# Designing a minibinder for a Bacillus Knr4/Smi1-like domain-containing protein

Target sequence: MQNIIIKKLEPVYGKDKKTVRTGTRVFGNIDKVNWMNVVNPPLSKEEIQVFEDEMETVFPEPYKYLLSLMNGSFLANLVRIAGQPKIGGLSDEEEYFQPFDLYSFQQLYASKKIPDSYFVFADSMDLGTIYAISEENRVLELHLRNKKVLRDLGTMEEWLDLLLEEAIRI

Starting binder: GVEELERLYRAARREVVEEQRQAGMPAPNPPILSRLYNAYVRLLNLMEDDEDEDDEELDEEALRILRETLAEAIEEIAEIAAAR

Folding the sequences together gives this model.
Amino acid sequence: MQNIIIKKLEPVYGKDKKTVRTGTRVFGNIDKVNWMNVVNPPLSKEEIQVFEDEMETVFPEPYKYLLSLMNGSFLANLVRIAGQPKIGGLSDEEEYFQPFDLYSFQQLYASKKIPDSYFVFADSMDLGTIYAISEENRVLELHLRNKKVLRDLGTMEEWLDLLLEEAIRI
Amino acid sequence: GVEELERLYRAARREVVEEQRQAGMPAPNPPILSRLYNAYVRLLNLMEDDEDEDDEELDEEALRILRETLAEAIEEIAEIAAAR
């Protein structure tokens, strides 16, 4: 496995992991169905193109980079990252691990206070925050209620590094 | 208003977490909590967009929707517990 997400998580969690039939990797069991980290399998370049066609848009490069590593995730028991859920043909467990749908994320956070150029792709229920990609390809953390920018978290790689450092603090 | 919606959401979240605990779920279930949170966020955005209108019927409808979402979450917890 050459995926940097998996390379970071696997050594820390050891045997405390599972792979489900869909290819989803989970790390850090909390209880029967809950895990600290849920990492869905990556999308190929062709699958990303199909996803863009379904959404009738061109994704920003940082989001395509994420999809090439994981089709949505739940990381550090904290952050939901949107993806493309598979519809149909899933067991209850497999369906439970599907990513929150990107379209639904963007509908959920549609607001006059968020610039149209921002691409909303993630949130944190516990922090009350929204994550969006700016026109300059920066990851911005927005406040849930007033939509003000709380932090510029840098490039996608920089933000992912921060998230993964949090995810391995067991 | 917004404060009342937030208070109701926080109370509903506590109730869902407690129902999960009593049903033998040792930790909060993110998908169930996500549905409640998503409902809260949608209602929060609707109130934000209609802020200048200050419609008591919108407030009443919003509170009703959140209560219905809570009831659905509790029912799902019971179904999961029964399926074990």
């Amino acid at each position: 496995m050459q995926n940097i997400i998996i390379k970071k998580l696997e050594p820390v969690y050891g045997k405390d992991k599972k792979t489900v039939r869909t290819g989803t990797r989970v790390f850090g069991n909390i209880d029967k169905v809950n895990w600290m980290n849920v990492v869905n399998p990556p999308l190929s370049k062709e699958e990303i193109q199909v996803f863009e066609d379904e959404m009738e848009t061109v994704f920003p490069e940082p989001y395509k980079y994420l999809l090439s590593l994981m089709n949505g995730s739940f990381l550090a028991n904290l952050v939901r990252i949107a993806g493309q859920p598979k519809i149909g043909g899933l067991s209850d467990e497999e369906e439970y691990f599907q990513p929150f749908d990107l379209y639904s994320f963007q509908q959920l956070y549609a607001s006059k206070k968020i610039p149209d150029s921002y691409f909303v792709f993630a949130d944190s229920m516990d922090l009350g925050t929204i994550y969006a990609i700016s026109e300059e390809n920066r990851v911005l953390e927005l406040h849930l209620r007033n939509k003000k920018v709380l932090r510029d978290l840098g490039t996608m790689e920089e933000w992912l590094d921060l998230l993964l450092e949090e995810a391995i603090r067991i | 208003g917004v404060e009342e919606l937030e208070r109701l959401y926080r109370a509903a979240r506590r109730e869902v977490v407690e129902e999960q605990r009593q049903a033998g779920m040792p930790a909060p279930n993110p998908p169930i909590l996500s549905r409640l949170y998503n409902a809260y966020v949608r209602l929060l955005n609707l109130m934000e967009d209609d802020e200048d209108e200050d419609d008591e019927e919108l407030d009443e409808e919003a509170l009703r929707i959140l209560r219905e979402t809570l009831a659905e979450a509790i029912e799902e917890i019971a179904e999961i517990a029964a399926a074990r």

All structures and binding effects here are computed, not measured, and may be mistaken.

## The first loop and the second helix

Q: The binder's loop residue M25 has no steady hold on the target. What does M25F do?

A: Predicted affinity is essentially unchanged, and the starting design remains the incumbent. F25 only grazes target D31, while nearby loop contacts trade places without apparent benefit.

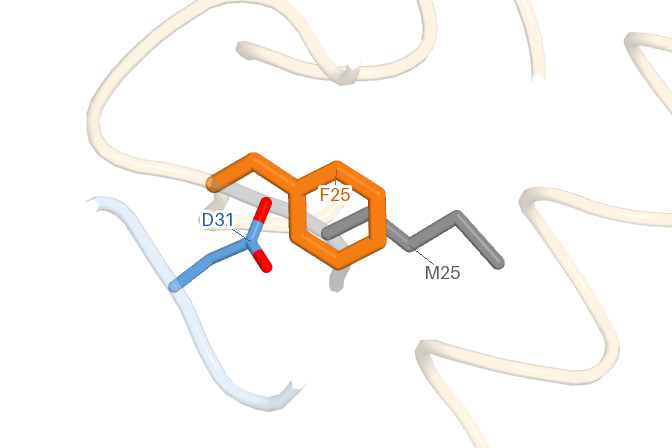
M25F near target D31, with the old side chain gray, the new one orange and target residues blue. Here and below, any dashes link polar atoms that lie close in one sampled model; some don't hold up in repeat predictions, and the text doesn't count them.

Q: Binder P31, in helix 2, rests against target Y96, while D50, in a loop, has no steady partner. How do P31N and D50S fare together?

A: The pair brings a large predicted gain and becomes the incumbent. N31 hydrogen-bonds to target N34, and binder R13 to the backbone of target M125. S50 makes no lasting contact, so position 31 is the likelier cause, although neither swap is tested alone.

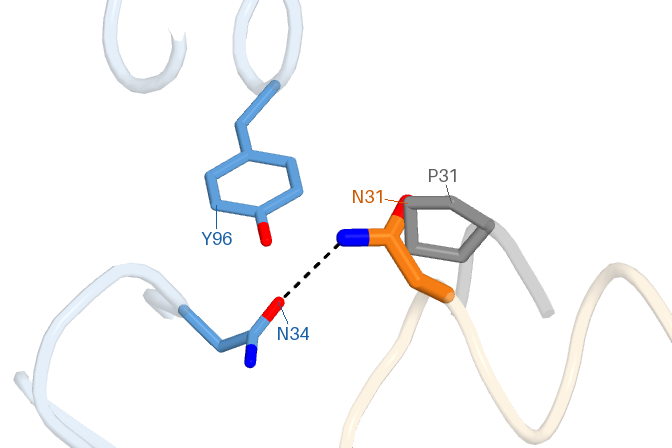
P31N with target N34 and Y96.

Q: Binder Y37, in helix 2, lies against target M125 and L144. What comes of Y37I?

A: The swap is predicted to destabilize the complex severely and is dropped. The binder can no longer be placed with confidence. Isoleucine is hydrophobic too, but probably lacks the ring's reach and flat surface.

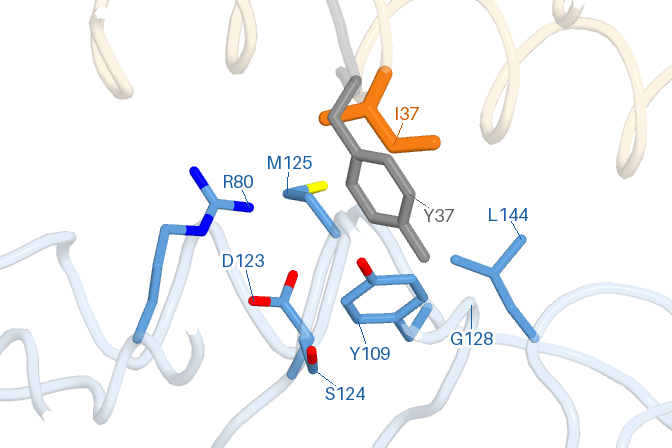
Y37I amid target residues including Y109, M125 and L144.

Q: Next along the helix, binder N38 hydrogen-bonds to target R80. What about N38G?

A: Predicted affinity is much lower, so N38 stays. G38 has no steady contact, and binder R13 loses its bond to target M125. Glycine offers R80 no side-chain partner and may also loosen the helix.

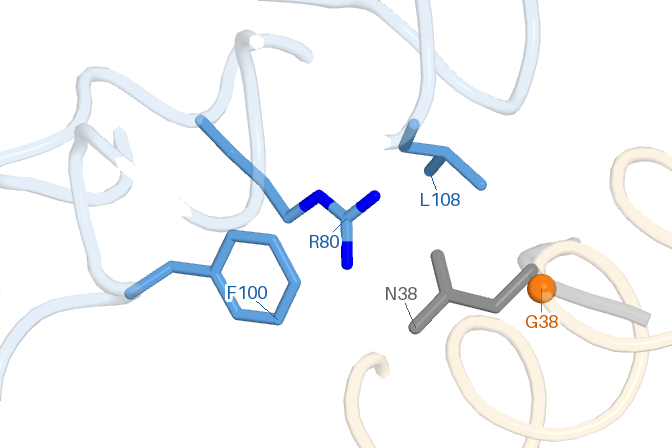
N38G with target R80, F100 and L108.

Q: Binder N31 hydrogen-bonds to target N34. How does N31R compare?

A: It is predicted to improve binding, making this the new incumbent. R31 lies against target Y96, while the backbones of binder P28 and A83 bond to target N34 and K32, respectively. Some contacts with target I30 and M125 are lost. Arginine's long, positively charged side chain plausibly suits the tyrosine ring and its acidic neighbors.

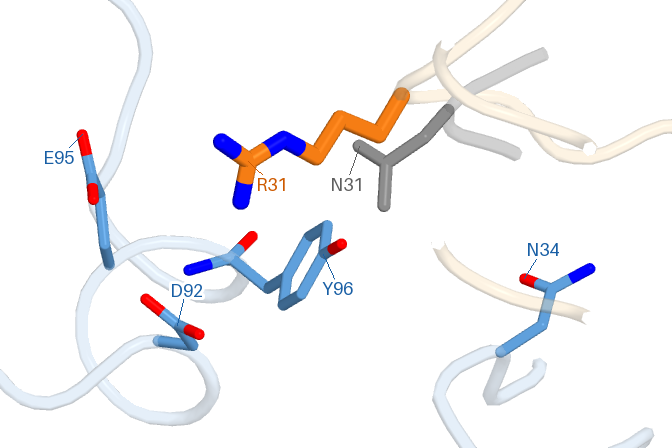
N31R with target N34, D92, E95 and Y96.

## The binder's ends and the second helix

Q: Binder L33, in helix 2, just brushes target M125, and the C-terminal R84 does the same to target K32. What follows from L33F with R84K?

A: A large predicted loss rules the pair out. F33 remains marginal to M125, K84 settles against K32, and binder P28 loses its backbone bond. Crowding by the ring or repulsion between lysines could contribute, but this round cannot separate them.

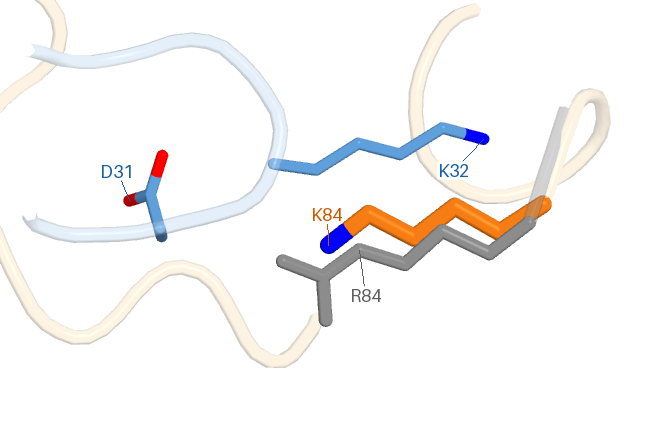
R84K with target D31 and K32.

Q: In helix 1, binder E3 makes only slight contact with target R145. What is the effect of E3L?

A: It is computed to be strongly unfavorable, and E3 is retained. L3 does lean on R145, but binder S34 and N38 lose touch with target F100 and L108. The acid may have supplied useful attraction to R145 even without a steady salt bridge.

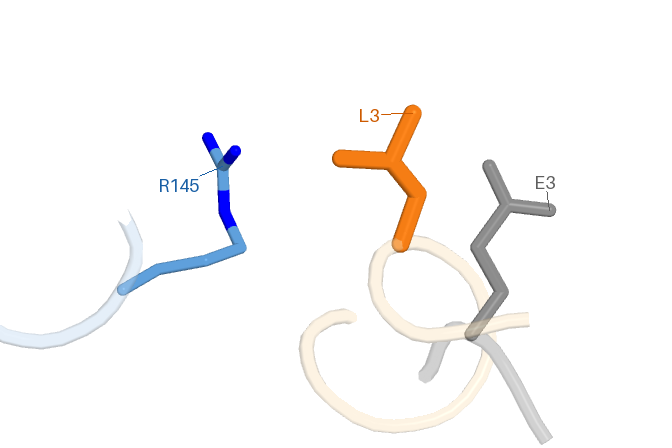
E3L beside target R145.

Q: Binder R31 sits against target Y96, and Y37 against target M125 and L144. What happens with R31W plus Y37N?

A: The combination is predicted to impair binding greatly and is discarded. No reliable arrangement of the two proteins emerges. This echoes Y37I and again suggests that the ring at 37 matters, though W31 may share the blame.

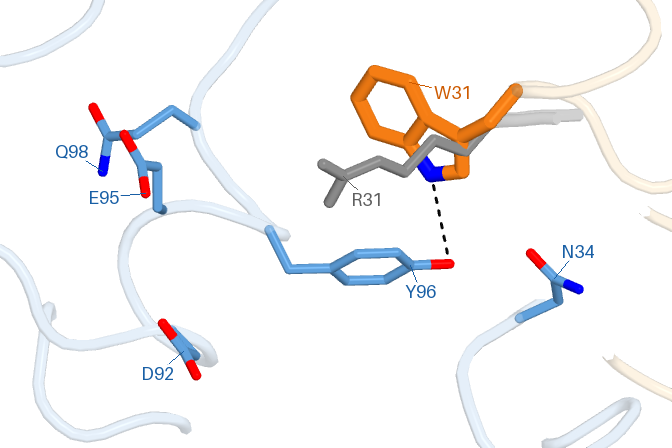
R31W among target N34, D92, E95, Y96 and Q98.

Q: What if R31W, again replacing the contact with target Y96, comes with N38Q, where the binder's asparagine bonds to target R80 and touches L108?

A: Predicted affinity falls steeply, leaving the incumbent in place. W31 finds no steady partner, and Q38 keeps L108 but misses R80. Binder P30 also leaves target F74. Tryptophan may fit poorly, or glutamine may be too long to align its amide; either could explain the result.

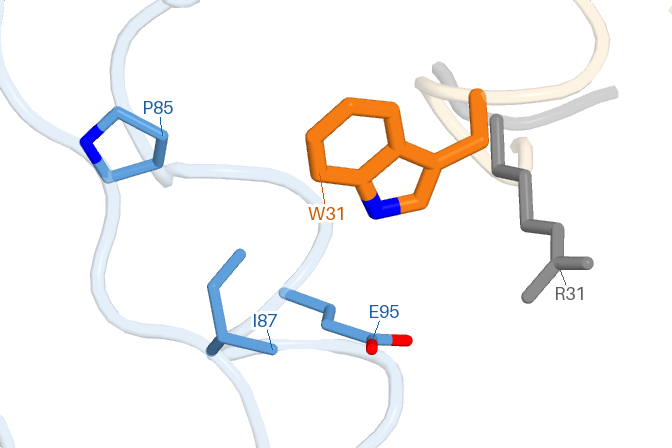
R31W with target P85, I87 and E95, the old binder laid onto the new pose.

## The first helix's salt bridges

Q: Binder R13 forms a salt bridge with target D126. Where does R13I lead?

A: It leads to a large predicted loss and is not kept. I13 has no stable contact, and binder P28 and S34 lose their hold on target N34 and F100. The charge pair probably helps position the binder, something a short hydrocarbon cannot do.

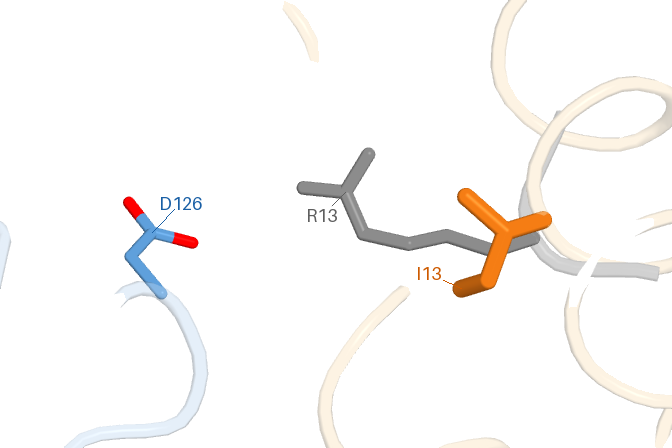
R13I beside target D126.

Q: Binder E6 forms a salt bridge with target R145, while E76, in helix 3, has no steady partner. How do E6S and E76R turn out?

A: Together they are computed to be highly unfavorable, so both glutamates stay. Neither new residue engages the target, though binder E3 takes over the bridge to R145. That may be a poor substitute, but an effect of reversing the charge at 76 cannot be excluded.

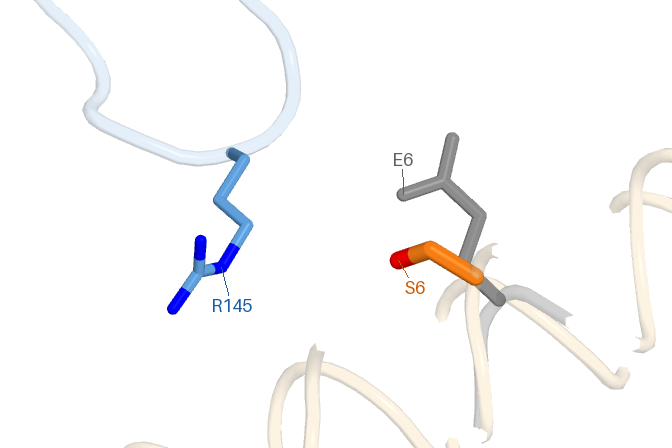
E6S beside target R145.

## The second helix and the flanking loops

Q: Binder E48, late in helix 2, skims target K113, R145 and K147, and the backbone of A83, in the tail, bonds to target K32. What do E48Y and A83L yield?

A: Predicted affinity is lower, and the incumbent stands. Y48 rests on target K113, R145 and N146, while L83 meets target D92 and Y96 but no longer bonds to K32. Giving up that bond, or an acid beside a basic patch, may outweigh the added packing.

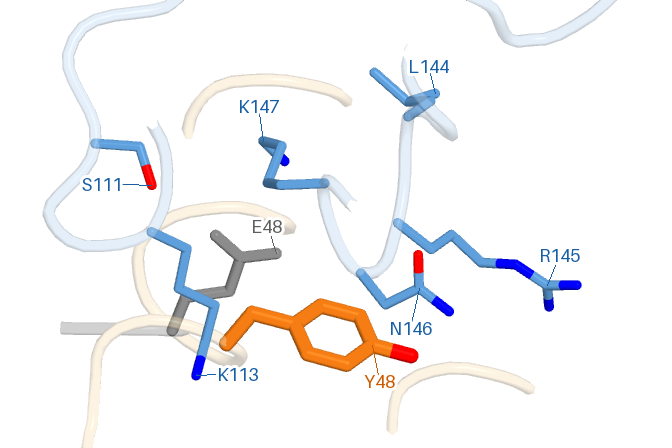
E48Y with target residues including K113, R145, N146 and K147.

Q: In helix 2, binder P30 contacts target F74, and R42 contacts target L108. What is the result of P30I with R42F?

A: The pair is predicted to destabilize the complex and is set aside. I30 touches target F74, Y96 and M125 and makes a backbone bond to Y96. F42, however, scarcely reaches L108, and binder A83 loses its bond to target K32. Those losses may matter, as may removing a rigid proline from the start of the helix.

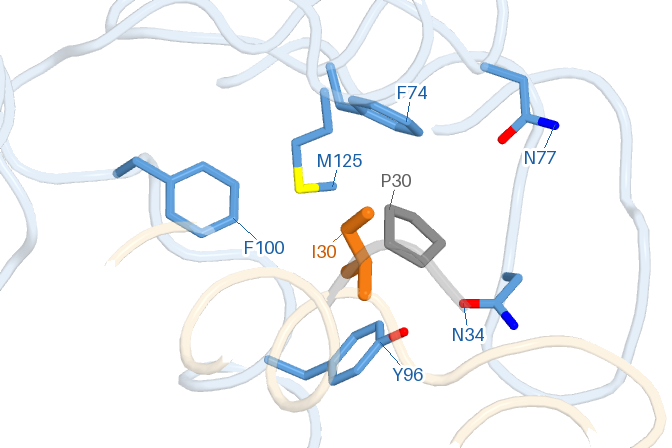
P30I with target residues including F74, Y96 and M125.

Q: The binder's loop residue M25 grazes target D31, while N38 bonds to target R80 and touches L108. What about M25K with N38S?

A: These swaps are predicted to impair binding sharply and are not adopted. K25 gains a salt bridge with D31, and S38 still bonds to R80 but loses L108. The backbone bonds from binder P28 and A83 also disappear. Serine may be too small here, though the lysine could instead be displacing the loop.

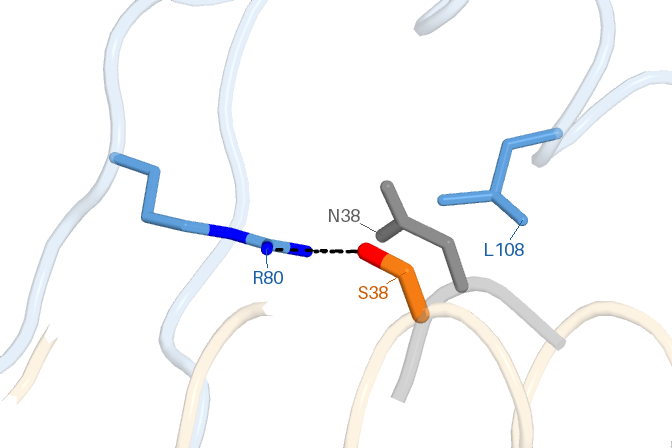
N38S with target R80 and L108.

Q: Binder N38 engages target R80 and L108, and the backbone of A83 bonds to target K32. How do N38D and A83F compare with the incumbent?

A: They give a predicted gain and are carried forward. D38 forms a salt bridge with R80 while keeping L108. F83 preserves the bond to K32 and nestles against target V33, D92, E93 and Y96. Aspartate adds complementary charge at asparagine's size, and the ring covers more surface, so either or both may help.

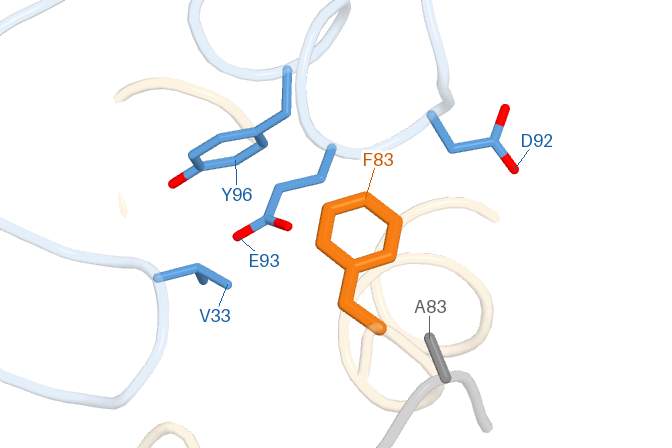
A83F with target V33, D92, E93 and Y96, the old binder laid onto the new pose.

## What this target wants

The best design overall is this last incumbent, carrying P31R, N38D, D50S and A83F. Its predicted affinity is much higher than the starting binder's, and its interface is modelled with confidence.

Final binder: GVEELERLYRAARREVVEEQRQAGMPAPNPRILSRLYDAYVRLLNLMEDSEDEDDEELDEEALRILRETLAEAIEEIAEIAAFR

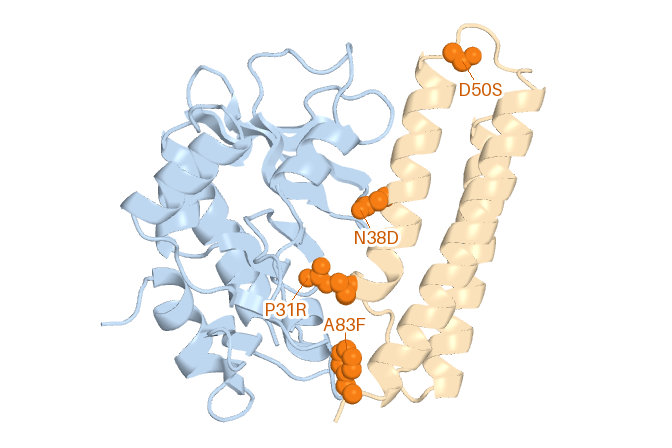
The whole final complex, with the target pale blue, the binder pale orange and side chains that differ from the start as orange spheres.

The predictions favor an interface built around the binder's second helix. Position 37 does best as tyrosine against target M125, and position 31 as arginine, which in the final model contacts target Y96 and F100 and bonds to the backbone of Y96 and Q98. At 38, they favor an asparagine-sized polar or acidic side chain reaching both target R80 and L108. Binder V41 and L44 add hydrophobic contact around target L144, and N45 bonds to target L108 and K147, though these positions are never varied.

In helix 1, the predictions favor keeping binder R13, whose partner in earlier models is target D126, and the acids E3 and E6 near target R145. In the tail, phenylalanine at 83 looks suitable beside target V33 and Y96, although it is tested only alongside D38.

The predictions argue against removing the ring at 37, placing glycine at 38, or trading helix 1's interface charges for hydrophobic side chains. Tryptophan at 31 is suspect, but is never tested alone. New contacts are no guarantee either, since several designs gain them and still have lower predicted affinity.